# Editing a minibinder against a carboxypeptidase regulatory-like domain

The surface covered by this binder had two parts: a set of strands and neighbouring loops rich in small and polar residues, and a stretch of loop and helix bearing leucine, valine and tyrosine side chains. It belonged to a bacterial carboxypeptidase regulatory-like domain-containing protein.

Target sequence: MSIPSATRLRPARRATRFLFAPLALALIVPGCSDDGLGDRYKVSGTVTYKDKPVSSGSIQFYPAGGGGPDQRGATGVITDGSYTLSTQGNDDGAFPGDYVVAITARKPDMGEAKANAEKIGGLYRQEDVAKAYKKASSDIPTKYESPESGGLKAKVEAKSNTIDFTLTD

Starting sequence of the 86-residue helical minibinder: QLSPFYKPLLNLMRRGQPADPLIAQAKAQAGPDGLDVLKSFLIEQPSGKIAAERYPEVYRKARAPDATEEELRRFAELVLEEHRRQ

Backbone model:
């Protein structure tokens, strides 16, 4: 009498484990936001004016063509004269192509807007922020705030790009 | 008709960007006041009003004077999601 070693169960798990691709891999990859937009390429660089780095500001790359499937631009924050671009965030760069560029470097004095906000529960009023911004001097010539007047251009190639801007009067 | 200050934030919304780029942009433009300015900007958007009505607890936390960056990020994500529905 032998109970079969039936408990030799085999692991019915045939485990085809095709190696469930380790889930962790896909979740951390920089394309983790696989957004279906196609390839973007890293863009970084510097912004200087009068031989000094622009300490803080923003930079926007607008597609020069203005239409078609490559209408997405890219944006960066300038910190201590350096920036990186994001199209969808996380420094994913920009699509290859030609761009016109705008740069803003104002530091509004928010004191009045903040004092007014505190009187009404801490919310800034849009008109107070706009007023503070308009009164703020720019660290750079204001022509650069519009792509139409600044004359800044860039070409993003299908590779990592370093694109520097030296601003003049 | 918005101030040039808000144009970069509006462009990020129009391009379907997630919340982190907006947070970074606001900090670059307004320094330590950046998050409070962003909060107020989002609340004024049509999608912000809709998100506030649809998710009142998230809105209440984000609107509080002592809201954390994470609470603001959560509200910003809902505002941006609502904007993309249009």
């Amino acid at each position: 009498m032998s109970i079969p070693s039936a408990t030799r169960l085999r692991p019915a798990r045939r485990a085809t484990r095709f190696l469930f691709a380790p889930l962790a891999l896909a979740l951390i990859v920089p394309g983790c936001s696989d957004d279906g937009l196609g390839d973007r390429y890293k863009v970084s660089g510097t912004v200087t004016y009068k031989d000094k780095p622009v300490s803080s500001g923003s930079i926007q790359f607008y597609p020069a063509g203005g239409g078609g499937p490559d209408q997405r631009g890219a944006t960066g924050v300038i910190t201590d004269g350096s920036y990186t671009l994001s199209t969808q965030g996380n420094d994913d760069g920009a699509f290859p192509g030609d761009y016109v560029v705008a740069i803003t470097a104002r530091k509004p004095d928010m004191g009045e807007a903040k004092a007014n906000a505190e009187k009404i529960g801490g919310l800034y009023r849009q008109e107070d922020v706009a007023k503070a911004y308009k009164k703020a001097s720019s660290d750079i010539p204001t022509k650069y705030e519009s792509p139409e007047s600044g004359g800044l251009k860039a070409k993003v190639e299908a590779k990592s790009n370093t694109i520097d801007f030296t601003l003049t009067d | 008709q918005l101030s040039p200050f808000y144009k970069p934030l509006l462009n990020l919304m129009r391009r379907g960007q997630p919340a982190d780029p907006l947070i970074a942009q606001a900090k670059a433009q307004a320094g330590p006041d950046g998050l409070d300015v962003l909060k107020s900007f989002l609340i004024e958007q049509p999608s912000g009003k809709i998100a506030a009505e649809r998710y009142p607890e998230v809105y209440r936390k984000a609107r509080a004077p002592d809201a954390t960056e994470e609470e603001l990020r959560r509200f910003a994500e809902l505002v941006l999601e609502e904007h993309r529905r249009q």

All structures and binding effects here were inferred by computation, not observed. Each round edited the best design so far, called the parent sequence.

## Round 1: Y6N

Binder Y6, in helix 1, lay against target Q126 and V129. What Y6N did, basically, was leave predicted binding as it was, and the parent sequence stayed. Asparagine only grazed Q126, but the binder shifted and its P8 and L12 reached target Y62, which may have offset the missing ring.

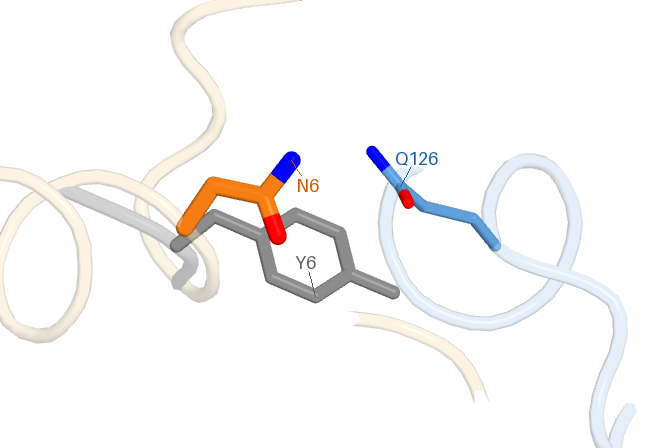
Y6N near target Q126, with the old side chain in gray, the new one in orange and target residues in blue. In every panel, a dashed line is a polar contact in that particular model; some don't hold up in repeat predictions, and the text doesn't count them.

## Round 2: R15Q

Binder R15, also in helix 1, rested on target G73. Predicted binding, given R15Q, stayed about level, so the edit was not kept. Glutamine hydrogen-bonded to target R72 and the backbone of G73, suggesting that a neutral polar side chain could serve this loop at this stage.

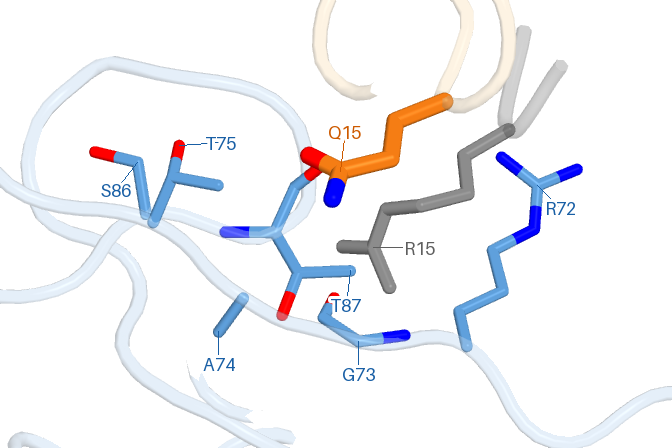
R15Q with target R72, G73, A74 and T75.

## Round 3: Q25V

Binder Q25, in helix 2, hydrogen-bonded to target S58. Versus the parent sequence, Q25V was predicted to bind better, and it was carried forward. Valine sat against target Q60, and the binder moved, bringing its P4 to target R106 and its Q17 to the backbone of target Q71 and G73. A compact side chain probably seated more comfortably on the strands, outweighing the lost hydrogen bond.

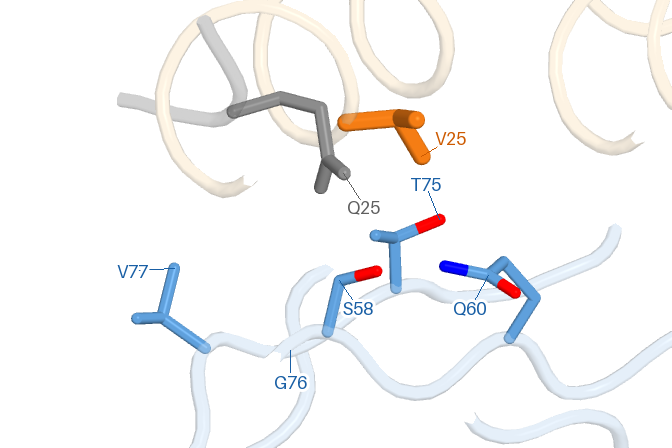
Q25V with target S58, Q60, T75 and V77.

## Round 4: P21M

Binder P21, in helix 2, made glancing contact with target T75 and T87. What P21M did, basically, was reduce predicted binding, and it was set aside. Methionine merely brushed target S86, while the binder shifted and lost contacts with target R106, Y62 and Q71, though it gained others. The flexible chain apparently found too little to grip to repay the rearrangement.

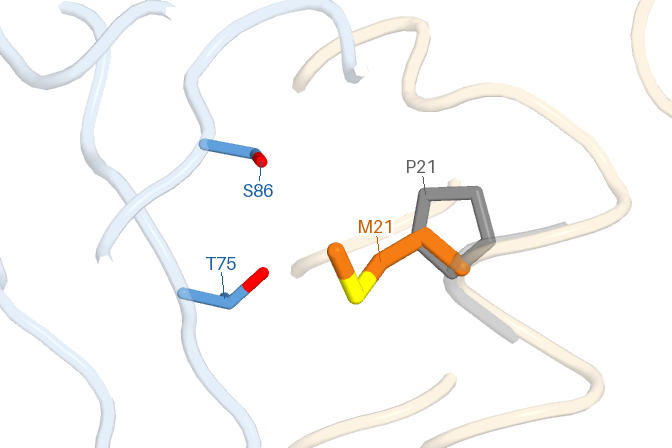
P21M with target T75 and S86.

## Round 5: E44Q

Binder E44, in helix 3, just reached target Q126. Computed binding, given E44Q, held roughly steady, and the parent sequence remained. The amide, which unlike a carboxylate can donate a hydrogen bond, bonded to the backbone of target Y124. Losses elsewhere, including binder R63 against target L123, may have cancelled that gain.

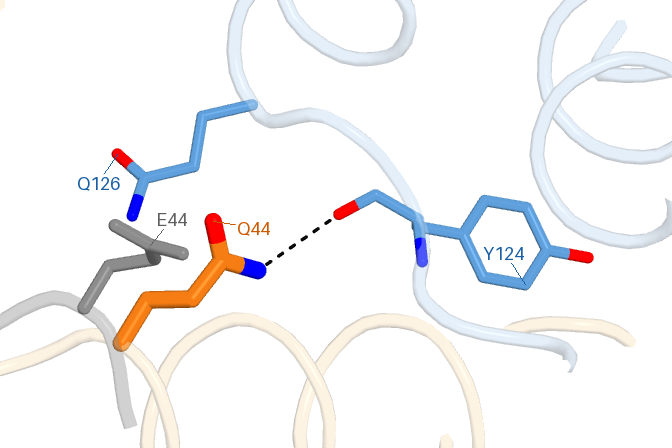
E44Q with target Y124 and Q126.

## Round 6: P8E

Binder P8, in helix 1, skimmed target Q60, Y62 and T104. Versus the parent sequence, P8E bound better in the prediction and was adopted. Glutamate reached toward target S58 and A102 as well, although all its contacts were light. Nearby, binder L2 met target Q126 and binder S3 met target Y133. Removing a proline may have relaxed the helix, and glutamate plausibly suited the polar strands.

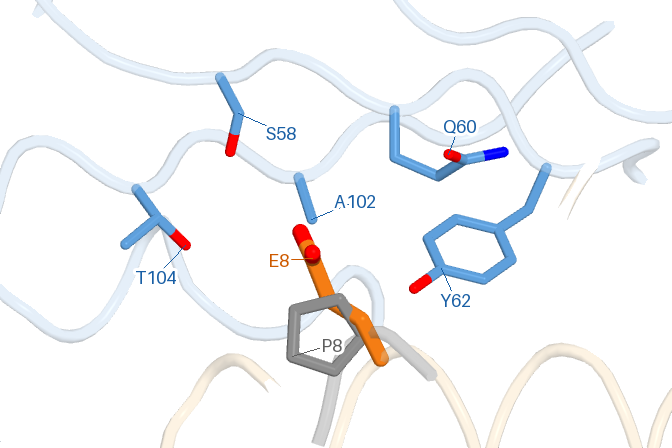
P8E with target S58, Q60, Y62, A102 and T104.

## Round 7: V37L

Binder V37, in helix 3, nestled against target Y124 and V129. What V37L did, basically, was weaken modelled binding, so it was not retained. Leucine kept both partners and added target M110, but binder Y6 lost target V129. The extra bulk may have crowded this arrangement, though the contacts alone did not settle the cause.

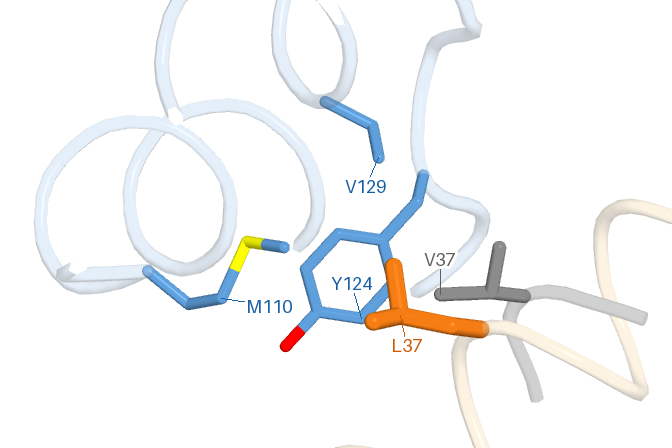
V37L with target M110, Y124 and V129.

## Round 8: F5E/D33R/S40G

Binder F5, in helix 1, leaned on target Y133. In helix 3, binder D33 formed a salt bridge with target K114, while S40 lay against target L123 and Y124 and bonded to the latter's backbone. Predicted binding, given F5E/D33R/S40G, dropped sharply, and the variant was discarded.

The complex could not be modelled reliably, so new contacts were unknown. Losing an aromatic ring, facing a lysine with another positive charge and putting glycine in a helix could each have contributed.

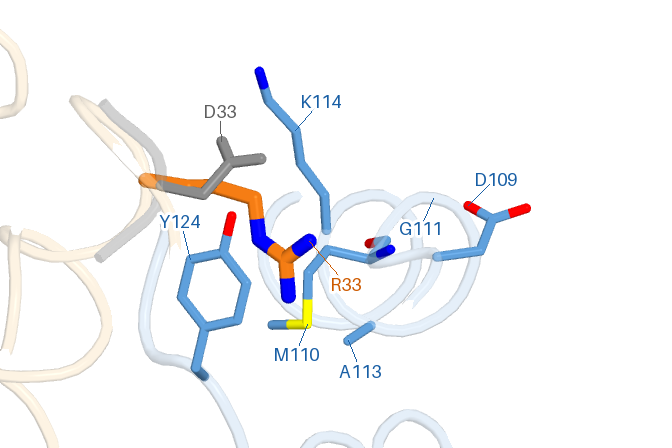
D33R, laid onto the earlier design's pose, with target M110, K114 and Y124.

## Round 9: P18S

Binder P18, in the loop between helices 1 and 2, rested against target R72. Versus the parent sequence, P18S was predicted to bind far worse and was dropped. Serine bonded to the backbone of target Q88, but binder Q17 lost target R72, and binder P4 lost target R106 and E145. Proline's rigidity had probably held the loop in a useful shape.

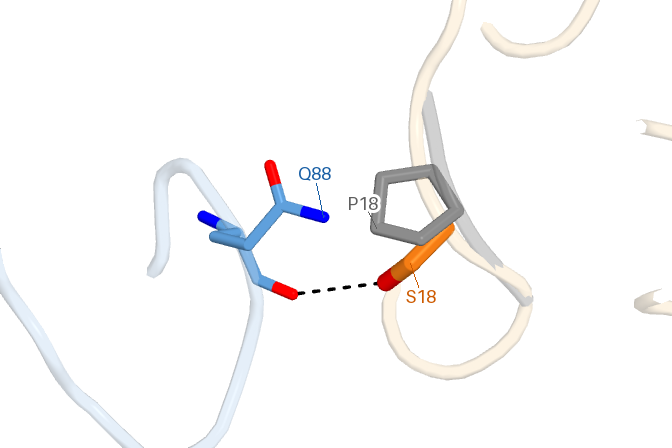
P18S with target Q88.

## Round 10: V25E/D33A/R63Y

Binder V25 lightly touched target Q60 and T75, and binder D33 paired with target K114. Binder R63, in helix 5, lay along target L123 and bonded to the backbone of G121. What V25E/D33A/R63Y did, basically, was cut predicted binding severely, leaving the parent sequence in place.

Glutamate bonded to Q60 and tyrosine kept L123, but the salt bridge and the G121 bond were gone. Those losses, or a charge close to the strands, might explain the fall; no edit could be singled out.

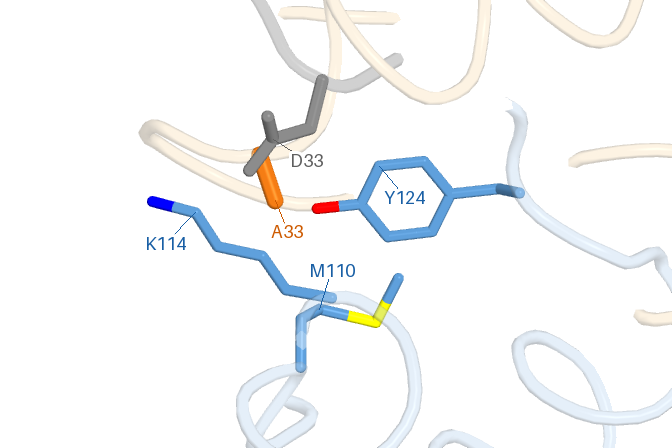
D33A with target M110, K114 and Y124.

## Round 11: E44Q

This edit returned on a parent sequence that now carried E8, with binder E44 grazing target Y124 and Q126. Predicted binding, given E44Q, fell, and the edit was not kept. Glutamine again bonded to the Y124 backbone and binder R63 again lost target L123, while binder P4 also left target R106. The same trade seemed less favorable in this background.

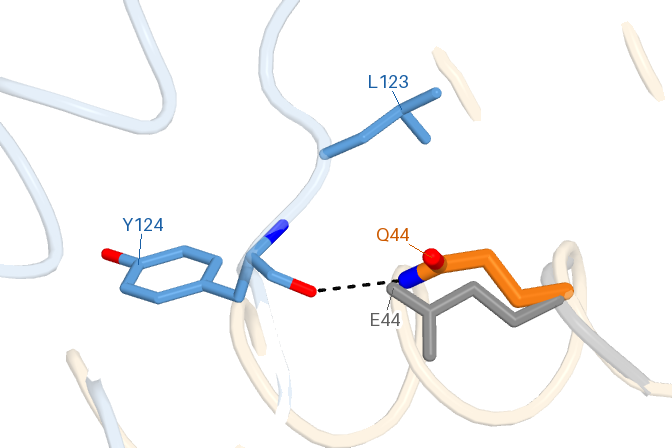
E44Q with target L123 and Y124.

## Round 12: P21M/Q29L/V37L

Binder P21 skimmed target G73, T75 and T87. Binder Q29, in helix 2, hydrogen-bonded to target S58 and Y133, and binder V37 sat against target Y124 and V129. Versus the parent sequence, P21M/Q29L/V37L was computed to bind better, and all three edits were carried forward.

Binder L29 settled on target T104 and bonded through its backbone to Y133. Binder L37 added target M110, while M21 stayed in light contact. The binder shifted, and its E8 now bonded to target S58, Q60 and T104, perhaps because Q29 had vacated S58. P21M and V37L had each lowered predicted binding alone, but Q29L was never tried alone, so the gain belonged to the combination.

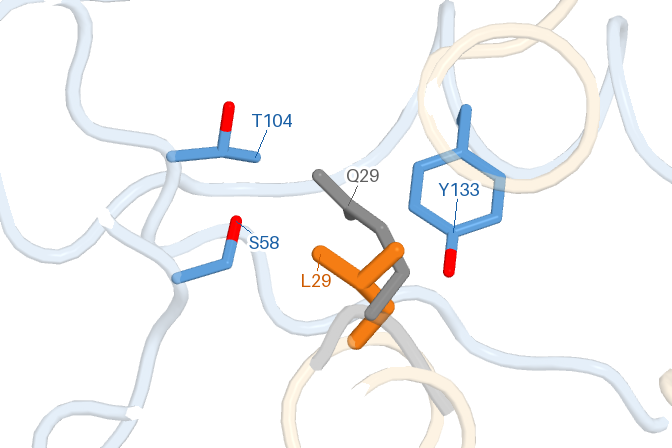
Q29L with target S58, T104 and Y133.

## Round 13: K7I

Binder K7, in helix 1, had no lasting contact with the target. What K7I did, basically, was leave expected binding about the same, and the parent sequence stood. Isoleucine found no partner either, which probably explained the indifference. Binder R15 lost its bond to target G73 and its contact with A74, at no evident cost.

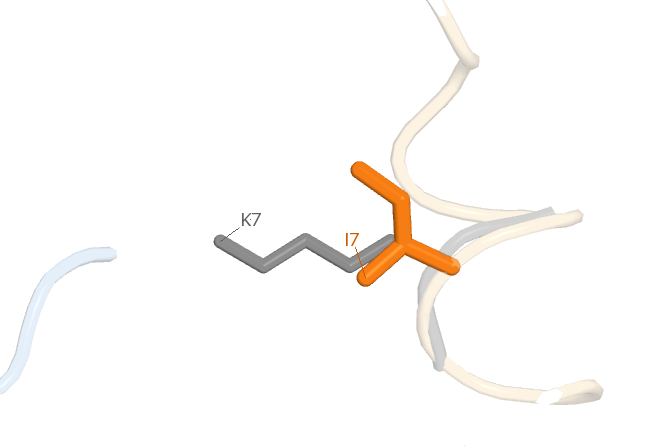
K7I, with no target residue close enough to be drawn.

## Round 14: Y6K/R15E/L29F

Binder Y6 lay against target Q126. Binder R15 bonded to target Q60, T75 and the G73 backbone, and binder L29 contacted target T104 and Y133. Modelled binding, given Y6K/R15E/L29F, declined, and the variant was passed over.

Lysine scarcely reached Q126, glutamate kept the T75 bond but not the others, and phenylalanine met target P108 and Y133. Binder E8 also lost its bonds to Q60 and T104. The thinner polar network was a likely cause, though the edits could not be separated.

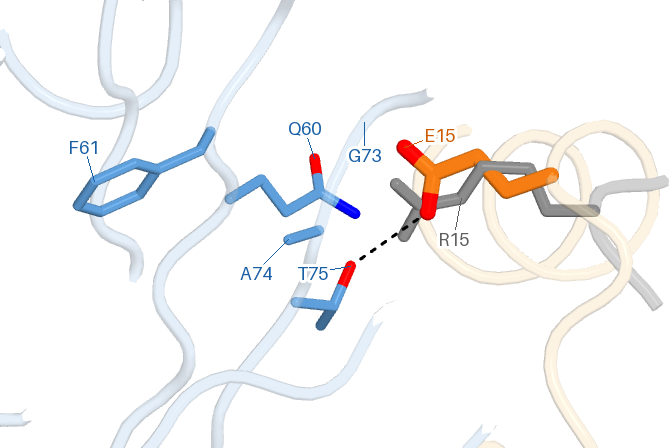
R15E with target Q60, G73, A74 and T75.

## Round 15: F5Y

Binder F5 rested its ring against target Y133. Versus the parent sequence, F5Y was predicted to bind far worse and was not adopted. Tyrosine kept Y133 and added target V129, while binder E8 lost its bond to target T104. The hydroxyl may have been poorly accommodated on this nonpolar patch, but the contacts did not explain so large a fall.

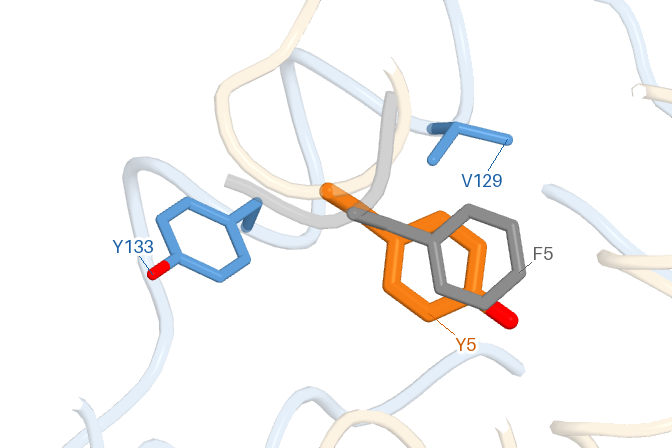
F5Y with target V129 and Y133.

## Round 16: R63P

Binder R63 reached from helix 5 to target L123 and the G121 backbone. What R63P did, basically, was lower predicted binding greatly, so arginine stayed. Proline made no stable contact with the target, and binder A28 lost target G57. The edit probably removed a useful anchor and may also have distorted the helix.

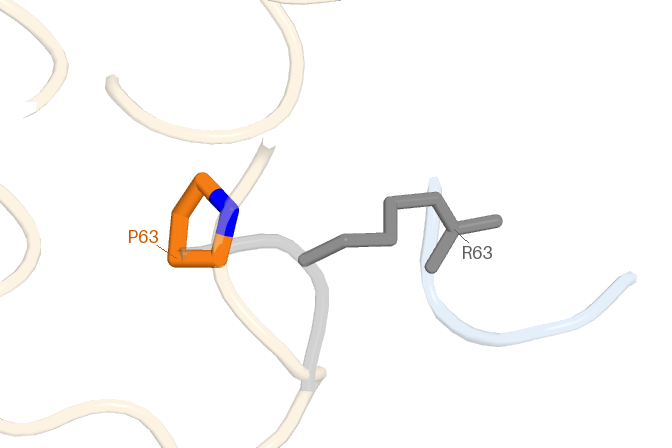
R63P, with no target residue close enough to be drawn.

## Round 17: L2G/N11Q/V25A

Three lightly engaged binder residues changed: L2, near the N terminus, beside target Q126; N11, in helix 1, beside target Q60 and Y62; and V25, beside target T75 and V77. Predicted binding, given L2G/N11Q/V25A, dropped, and the parent sequence was retained.

Glycine lost contact, alanine stayed marginal, and glutamine lay on Y62 and bonded to target E148. The binder shifted, and its E8 exchanged bonds to target S58, Q60 and T104 for one to Y62. That exchange may have been costly, whichever edit caused it.

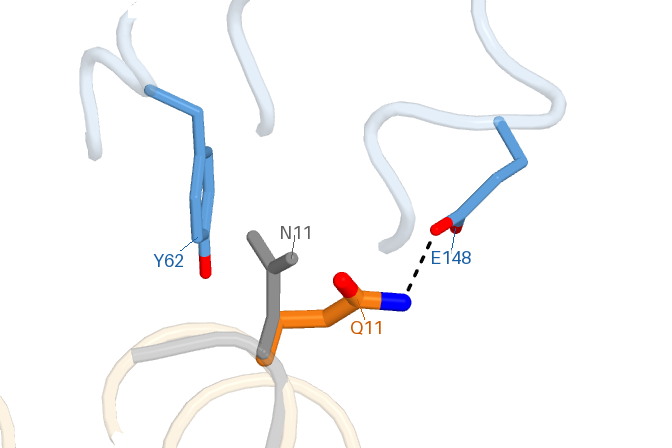
N11Q with target Y62 and E148.

## The resulting design

The best design came from round 12 and carried P8E/P21M/Q25V/Q29L/V37L. It was predicted to bind far better than the starting design, with a confidently modelled interface.

Final sequence: QLSPFYKELLNLMRRGQPADMLIAVAKALAGPDGLDLLKSFLIEQPSGKIAAERYPEVYRKARAPDATEEELRRFAELVLEEHRRQ

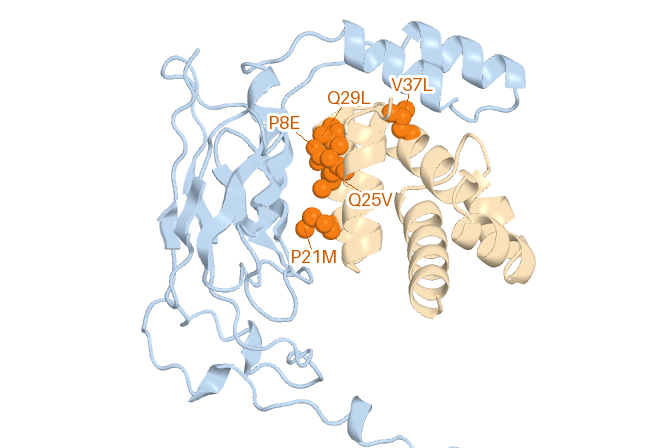
The final complex, with the target in pale blue, the binder in pale orange and side chains that differ from the start as orange spheres.

## What this target wants from a binder

On the strands, the predictions favored polar partners beside compact nonpolar ones. Glutamate at binder position 8 served target S58, Q60 and T104, and arginine at 15 served Q60 and T75, although glutamine had sufficed there early on. Valine was preferred to glutamine at 25, and proline to serine in the loop at 18. Leucine at 29 and 37 and methionine at 21 were favored as a set.

On the loop and helical patch, the predictions favored phenylalanine at binder position 5 against target Y133, and arginine at 63 against L123 and G121. Serine at 40 held target Y124 and aspartate at 33 ended up against M110, though neither was edited alone. Binder positions 6 and 7 each tolerated a substitution.

The predictions argued against tyrosine at binder position 5, serine at 18, proline at 63 and, once E8 was present, glutamine at 44. They also warned against judging an edit by one new hydrogen bond, since several variants gained one while losing ground across the rest of the interface.